Designing an antibody against an Arm DNA-binding domain

The target is an Arm DNA-binding domain-containing protein from Aeromonadaceae, possibly just one domain of it. Its site is mostly helical, with adjoining loops, and mixes charged and hydrophobic side chains.

Target sequence: MGSIRSREGKLFFDFHYQMIRCREQTLLKDTKLNRCKLEKIMGEIDGAIRLGRFIYRDYFPNSKRCAQFDQCDVATQQLIASQPESPSLISNMCHRRCKNDPLTPE

Starting antibody Fv: VH: QVQLQQSGPELVRPGVSVKISCKGSGYDFDSSSMHWVKQSHAESLEWIGVIYLFTLEKNYNQKFKDKATMTVDISSSTAYLELARLTSEDSAIYYCARRYIGRVALAYWGQGTLVTVSS VL: DIVMTQTPKFLLVSAGDKVTITCKASQSVLQYFTWYQQKPGQSPKLLIYYANIRNAGVPDRFTGSGYGTDFTFTISTVQAEDLAVYFCQQQLDAPYTFGGGTKVEIK

Folding the sequences together gives this model.
């Protein structure tokens, strides 16, 4: 499971993908509102990884890490092509600490 | 449906700057990236750059680095493109296009802003 | 920069014809590759992403294929409403460059 952490007052994503620890820095200040927003995105990433639908470059296109995952993500893209709107096979979210969903009003 | 509303047409003289706005929905605006694209004629699309709203990083096409400045006001869900020291070569339609994090490429486009630089 | 060479530049076809448009990248873009349609007076519309996946609502007659450097877009049976300029774009590495476009006219 990934987490949102702080370094020098700025938030970053800290998670594992393909057994590799990934840290993706943002310029967002560590505030409750910003943590809430990034925790929702982290929950999406955790869910997508668990379902085998995560594409690294779709979340972090400017990251230097994209190249190391691009080849593995080809198989994922082919799976998505066969089931582009597939329902969740696992509906539980790992953990969410924010009450606000980016797609639903507060 | 996601809506991107751009500011109206600009008719300006050479040497002036112009600032184009692109207002998105207030919901989930900062979970996306905003791209800017120039269309000089019907068969010419040029990528200007992107501002990633969830990281605040910017990435410019080097061709436009000295011409274009991208900014954003998160509180008003509005992205801006400023074009400096305009010449007739800057006459074009300028589009904003939005991509949500974790989603397909440029799926949502503004209506375009016509900039005409008259001598 | 990754140069996208799109051919042909122009097609004049009859309704019912098959349209084939190709796009060649100067270096591999894997499958990070999209096709857009721009009808007269409109903004570009996303048709196909990841080289071969149709966006929601895009008719079956539009297909894409390819991987790496060579990509193909096909309209199996062109219809009058398909009059547009079609663009490819790579999205592997910034600058995310477009092809030069293909104008498709129906007659």
């Amino acid at each position: 499971m990934g987490s949102i952490r702080s370094r020098e007052g700025k938030l970053f994503f800290d998670f594992h993908y393909q057994m590799i620890r990934c840290r993706e820095q943002t310029l967002l200040k560590d505030t409750k509102l910003n943590r809430c927003k990034l925790e929702k995105i982290m929950g999406e990433i955790d869910g997508a990884i668990r379902l085998g639908r995560f594409i690294y470059r779709d979340y972090f296109p400017n990251s230097k890490r994209c190249a190391q995952f691009d080849q593995c993500d080809v198989a994922t893209q082919q799976l998505i092509a066969s089931q582009p709107e597939s329902p969740s096979l696992i509906s539980n979210m790992c953990h969410r600490r924010c009450k606000n969903d980016p797609l639903t009003p507060e | 449906q996601v809506q991107l509303q751009q500011s109206g047409p600009e008719l300006v003289r050479p040497g002036v700057s112009v600032k184009i706005s692109c207002k998105g929905s207030g919901y989930d605006f900062d979970s996306s990236s905003m791209h800017w694209v120039k269309q000089s004629h019907a068969e010419s699309l040029e990528w200007i750059g992107v501002i990633y709203l969830f990281t605040l990083e910017k990435n410019y096409n080097q061709k436009f680095k000295d011409k274009a400045t991208m900014t954003v006001d998160i509180s008003s869900s509005t992205a801006y493109l400023e074009l400096a020291r305009l010449t007739s070569e800057d006459s074009a339609i300028y589009y904003c296009a939005r991509r949500y994090i974790g989603r397909v490429a440029l799926a949502y486009w503004g209506q375009g802003t016509l900039v005409t630089v008259s001598s | 920069d990754i140069v996208m060479t799109q051919t042909p530049k122009f097609l004049l076809v009859s309704a019912g014809d098959k349209v084939t448009i190709t796009c060649k990248a100067s270096q591999s873009v894997l499958q990070y590759f999209t096709w857009y349609q721009q009808k007269p007076g409109q903004s570009p519309k996303l048709l196909i992403y990841y080289a071969n996946i149709r966006n929601a609502g895009v008719p079956d007659r539009f297909t894409g294929s390819g991987y790496g450097t060579d990509f193909t877009f096909t309209i199996s049976t062109v219809q009058a409403e398909d009059l547009a300029v079609y663009f490819c774009q790579q999205q592997l590495d910034a600058p995310y460059t477009f092809g030069g476009g293909t104008k498709v006219e129906i007659k």

Binder residues are marked HC (heavy chain) or LC (light chain) and numbered sequentially along each; unmarked residues are the target's. All structures and outcomes here are computed, not measured, so real binding may differ. Each trial alters the baseline, the best design so far.

1. LC Tyr50, in CDR-L2, hydrogen-bonds to Asp58 and rests against Gln77. Does LC Tyr50Asp lose affinity? Yes, predicted affinity falls sharply. The aspartate's backbone bonds to Gln77, but its negative charge sits near Asp58, so repulsion probably replaces a useful hydrogen bond.

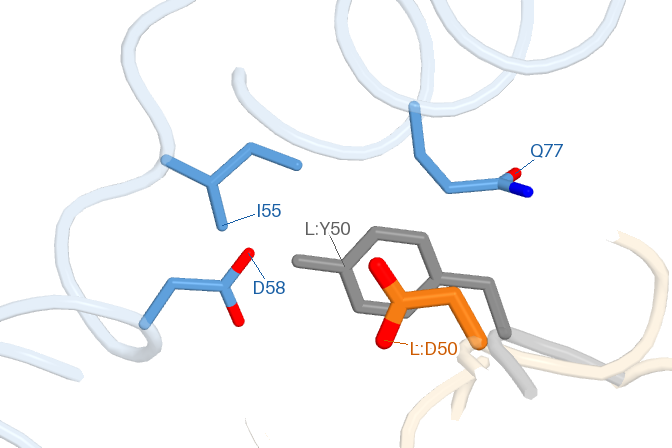
LC Tyr50Asp near Asp58 and Gln77, with the old side chain gray, the new one orange and target residues blue. Here and below, any dashes link polar atoms that lie close in one sampled model; the text goes by what most predictions agree on, which may be fewer bonds.

2. HC Ile101 contacts Ile41 and Tyr59, HC Gly102 bonds backbone to backbone with Asp58, and LC Leu92 holds Arg57. Would HC Ile101Leu, HC Gly102Pro and LC Leu92Gly together alter binding? Yes, it is predicted to be far weaker, with no reliable placement on the target. Proline lacks a backbone NH and restricts loop shape, making it a suspect, though untested alone.

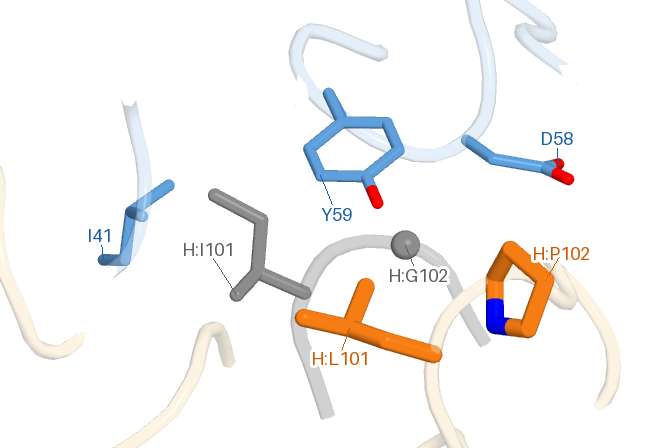
HC Ile101Leu and HC Gly102Pro, laid onto the baseline pose beside Ile41, Asp58 and Tyr59.

3. HC Asp28, in CDR-H1, has no lasting target contact. Does HC Asp28Tyr send binding up, down or nowhere? Down, in the prediction. The tyrosine only grazes Lys40, and the distant salt bridge from LC Asp93 to Arg57 disappears. Losing a negative charge near target lysines may contribute.

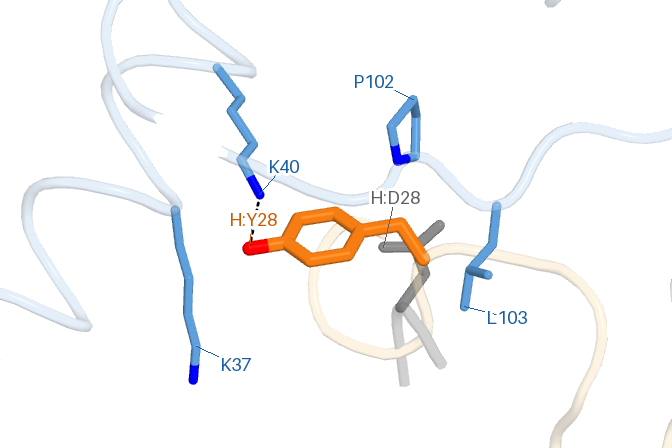
HC Asp28Tyr near Lys37 and Lys40.

4. HC Tyr100 makes no stable contact, LC Leu30 leans on Asp70, and LC Asp93 pairs with Arg57. Do HC Tyr100Val, LC Leu30Ser and LC Asp93Asn cost affinity? Yes, predicted affinity drops. The valine remains unengaged, while the serine and asparagine merely brush Val74 and Arg57. Lost packing and the lost salt bridge are both plausible causes.

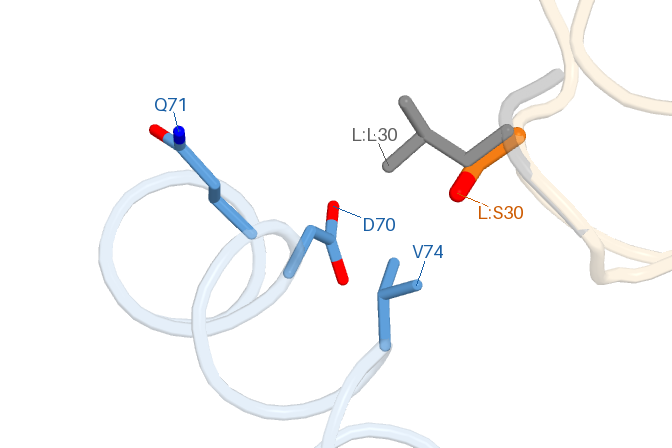
LC Leu30Ser beside Asp70 and Val74.

5. HC Asp30 forms a salt bridge with Lys37, LC Tyr50 bonds to Asp58, and LC Tyr96 skims Pro61. Would HC Asp30Ala, LC Tyr50Trp and LC Tyr96Arg make a difference? Yes, modelled binding weakens. Tryptophan covers Ile55, Val74 and Gln77, but the bonds to Asp58 and Lys37 go, and the arginine only skims Pro61. Extra packing apparently fails to repay the lost polar contacts.

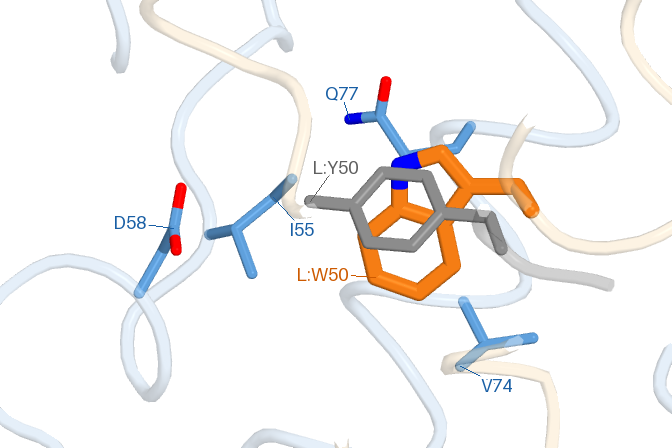
LC Tyr50Trp among Ile55, Asp58, Val74 and Gln77.

6. HC Ser31 grazes Ile41, LC Gln31 touches Val74, and LC Leu92 holds Arg57. With HC Ser31Lys, LC Gln31Ser and LC Leu92Tyr, is binding up, down or flat? Predicted binding is up, and all three changes enter the baseline. Lysine lies along Ile41 and forms a salt bridge with Glu44, serine takes over bonding to Gln77 from LC Tyr32, and tyrosine keeps the hold on Arg57. The new charge pair is an attractive explanation, but the credit cannot be divided.

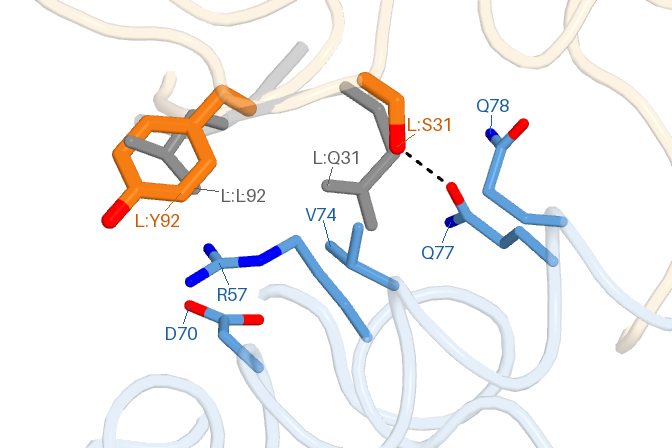
LC Gln31Ser and LC Leu92Tyr near Arg57, Asp70, Val74 and Gln77.

7. LC Tyr50 still bonds to Asp58 and contacts Gln77. Does LC Tyr50Glu lose affinity? Yes, the predicted loss is large. Glutamate bonds to Gln77 but abandons Asp58. As with aspartate, an acid seems a poor substitute for a ring that donates a hydrogen bond.

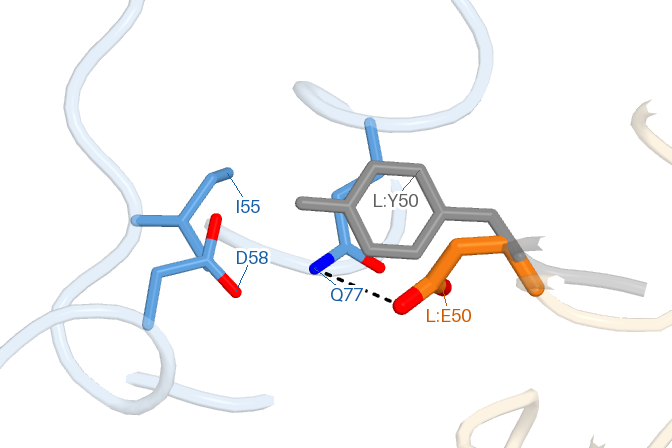
LC Tyr50Glu near Ile55, Asp58 and Gln77.

8. HC Asp30 pairs with Lys37, HC Phe54 meets Ile41, and LC Tyr32 lies against Ile55 and Arg57 while bonding to Asp70. Would HC Asp30Trp, HC Phe54Ile and LC Tyr32Met shift binding? Yes, it is expected to weaken. Tryptophan covers Lys37 and Ile41, isoleucine turns to Phe13, and methionine retains only Arg57. Giving up polar bonds for hydrophobic contact may again be the cost.

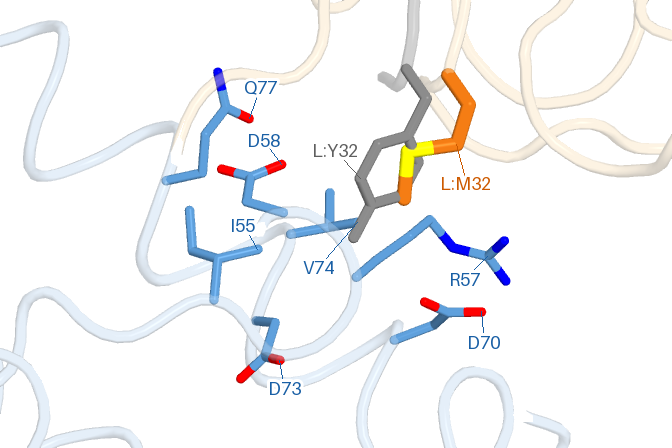
LC Tyr32Met near Ile55, Arg57 and Asp70.

9. HC Tyr52 rests on Pro61, HC Phe54 on Ile41, and LC Tyr50 bonds to Asp58. Which way do HC Tyr52Leu, HC Phe54Arg and LC Tyr50Asn move binding? Far down, by prediction. The pose shifts: leucine keeps Pro61, arginine reaches Tyr59 and the Asp58 backbone, and asparagine bonds to Val74 and Gln77 instead of Asp58. Losing LC Tyr50 is a likely contributor.

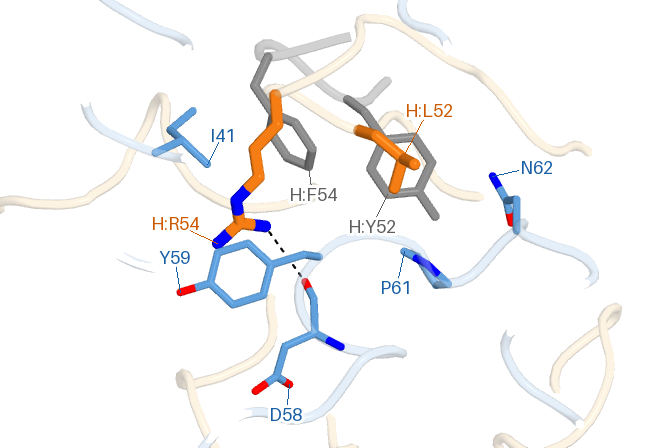
HC Phe54Arg and HC Tyr52Leu near Ile41, Asp58, Tyr59 and Pro61.

10. HC Asp30 pairs with Lys37, HC Arg103 has no persistent partner, and LC Ile53 touches Ala81. Do HC Asp30Asn, HC Arg103Ser and LC Ile53Ser lose affinity? No, predicted affinity is preserved, though the baseline stays. Asparagine still touches Lys37, and the serines graze Asp58 and Ala81. The Lys37 salt bridge looks dispensable, at least in this combination.

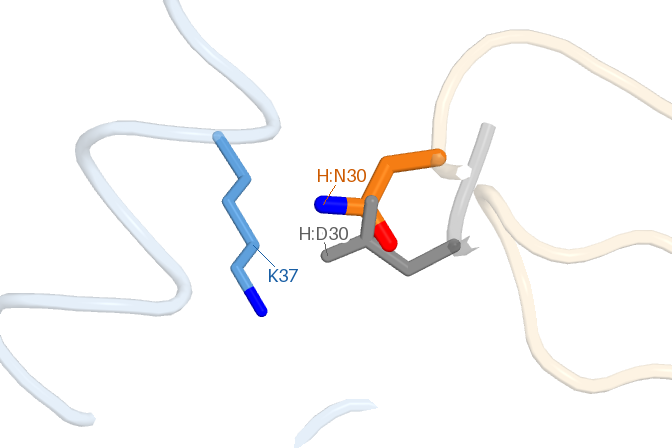
HC Asp30Asn beside Lys37.

11. LC Tyr96, in CDR-L3, lightly brushes Pro61 and Asn62. Would LC Tyr96His bind any differently? Essentially no differently, the model predicts, and it is not kept. Histidine makes no lasting contact, suggesting that the original touch contributes little.

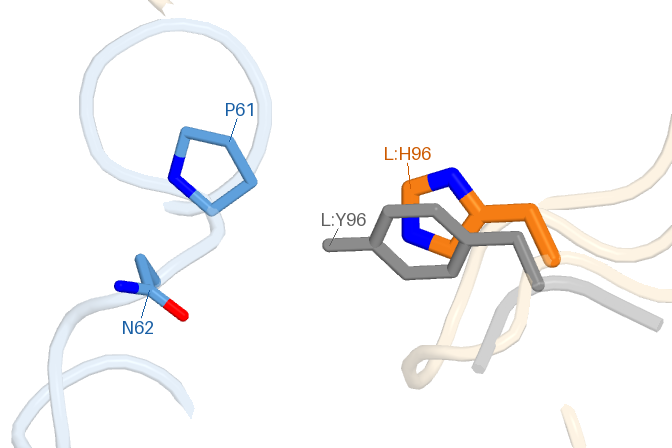
LC Tyr96His near Pro61 and Asn62.

12. HC Tyr52, in CDR-H2, sits against Pro61. Is binding up, down or flat with HC Tyr52Phe? Predicted binding is flat, so the tyrosine stays. Phenylalanine contacts Pro61 and Asn62, implying that the hydroxyl is unnecessary here.

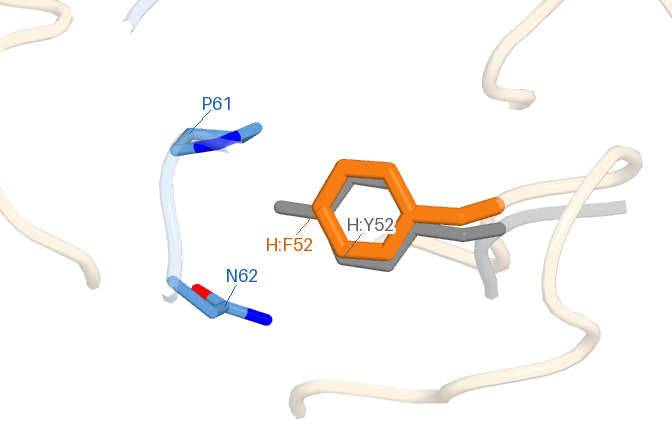
HC Tyr52Phe against Pro61 and Asn62.

13. HC Glu57, also in CDR-H2, lies against Leu27. Does HC Glu57Leu lose affinity? No, it gains predicted affinity and becomes the baseline. The partner is still Leu27, but a hydrophobic side chain probably suits it better than a carboxylate, which is costly to shield from water.

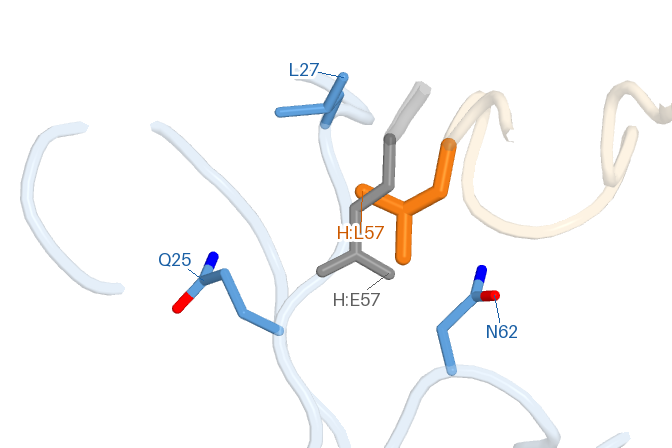
HC Glu57Leu near Gln25, Leu27 and Asn62.

14. HC Phe54 contacts Ile41, HC Ile101 contacts Tyr59, and LC Asn52 grazes Gln78. Would HC Phe54Val, HC Ile101Phe and LC Asn52Ser alter binding? Hardly, in the prediction, and none is kept. Valine touches Phe13 and Ile41, phenylalanine spans Ile41, Tyr59 and Phe60, and serine is unengaged. The lost Lys37 salt bridge and a lost bond to Asp70 may offset the added packing.

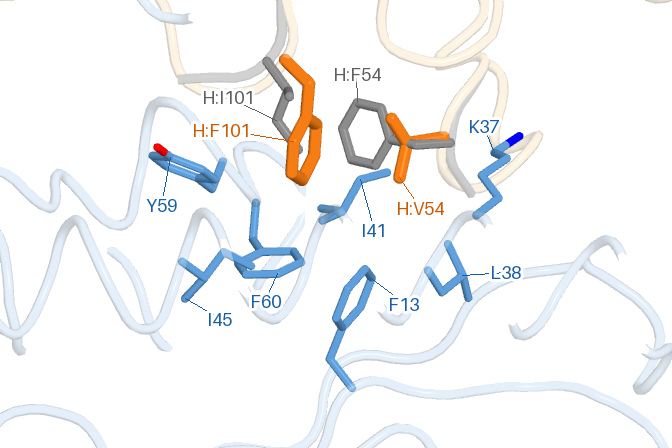
HC Phe54Val and HC Ile101Phe among Phe13, Ile41, Tyr59 and Phe60.

15. HC Ile101, in CDR-H3, rests against Tyr59. Does HC Ile101Phe alone take binding up, down or nowhere? Computed binding goes down. The ring touches both Ile41 and Tyr59, so contacts do not explain the loss. Perhaps it fits only when HC Phe54, which also meets Ile41, is made smaller.

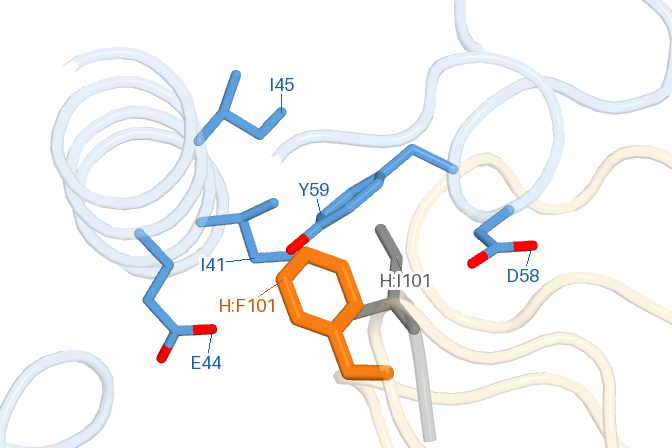
HC Ile101Phe near Ile41 and Tyr59.

16. HC Asn59 bonds to Asn62, LC Tyr50 to Asp58, and LC Tyr92 to Arg57 and Asp70. Do HC Asn59His, LC Tyr50Asn and LC Tyr92Trp cost affinity? Yes, predicted affinity falls steeply. Histidine only brushes Asn62, asparagine keeps Gln77 but loses Asp58 and Ile80, and tryptophan holds Arg57 without bonding to Asp70. Removing LC Tyr50 again probably contributes.

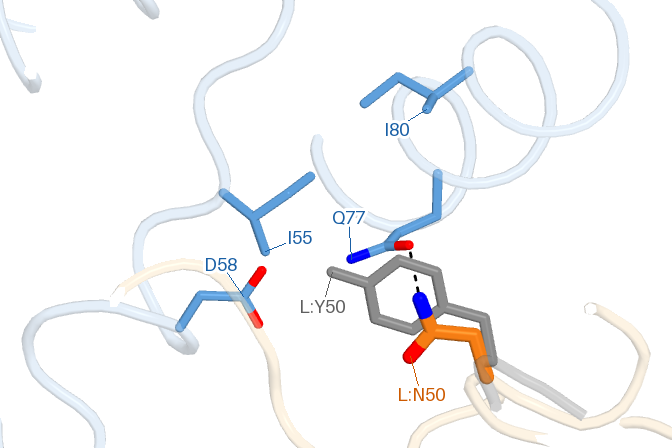
LC Tyr50Asn near Asp58, Gln77 and Ile80.

The best design comes from trial 13 and carries HC Ser31Lys, HC Glu57Leu, LC Gln31Ser and LC Leu92Tyr. It is predicted to bind far better than the start, with a confidently modelled interface.

Final design: VH: QVQLQQSGPELVRPGVSVKISCKGSGYDFDKSSMHWVKQSHAESLEWIGVIYLFTLLKNYNQKFKDKATMTVDISSSTAYLELARLTSEDSAIYYCARRYIGRVALAYWGQGTLVTVSS VL: DIVMTQTPKFLLVSAGDKVTITCKASQSVLSYFTWYQQKPGQSPKLLIYYANIRNAGVPDRFTGSGYGTDFTFTISTVQAEDLAVYFCQQQYDAPYTFGGGTKVEIK

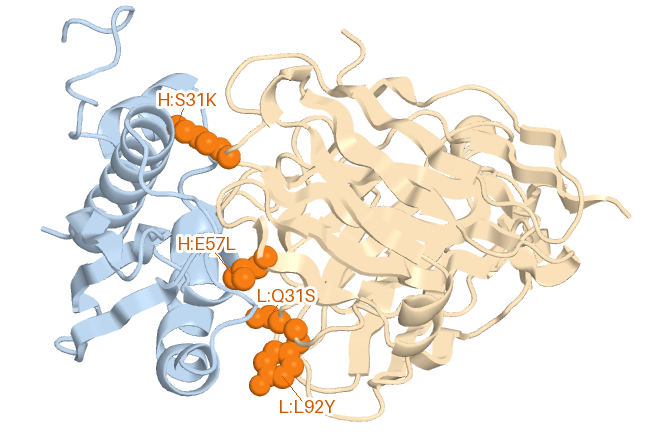
The final complex, target pale blue and binder pale orange, with side chains that differ from the start as orange spheres.

Above all, the predictions favor tyrosine at LC 50, bonding to Asp58 and covering Gln77 and Ile80. Around Arg57 and Asp70 they favor tyrosines at LC 32 and LC 92 and aspartate at LC 93, with serine at LC 31 bonding to Gln77, though these are tested only in groups. On the heavy chain they favor leucine at HC 57 against Leu27, either tyrosine or phenylalanine at HC 52 against Pro61, isoleucine at HC 101 against Tyr59 and, less certainly, lysine at HC 31 facing Glu44. They argue against acids at LC 50, tyrosine at HC 28, a lone enlargement of HC 101 to phenylalanine and, tentatively, proline at HC 102.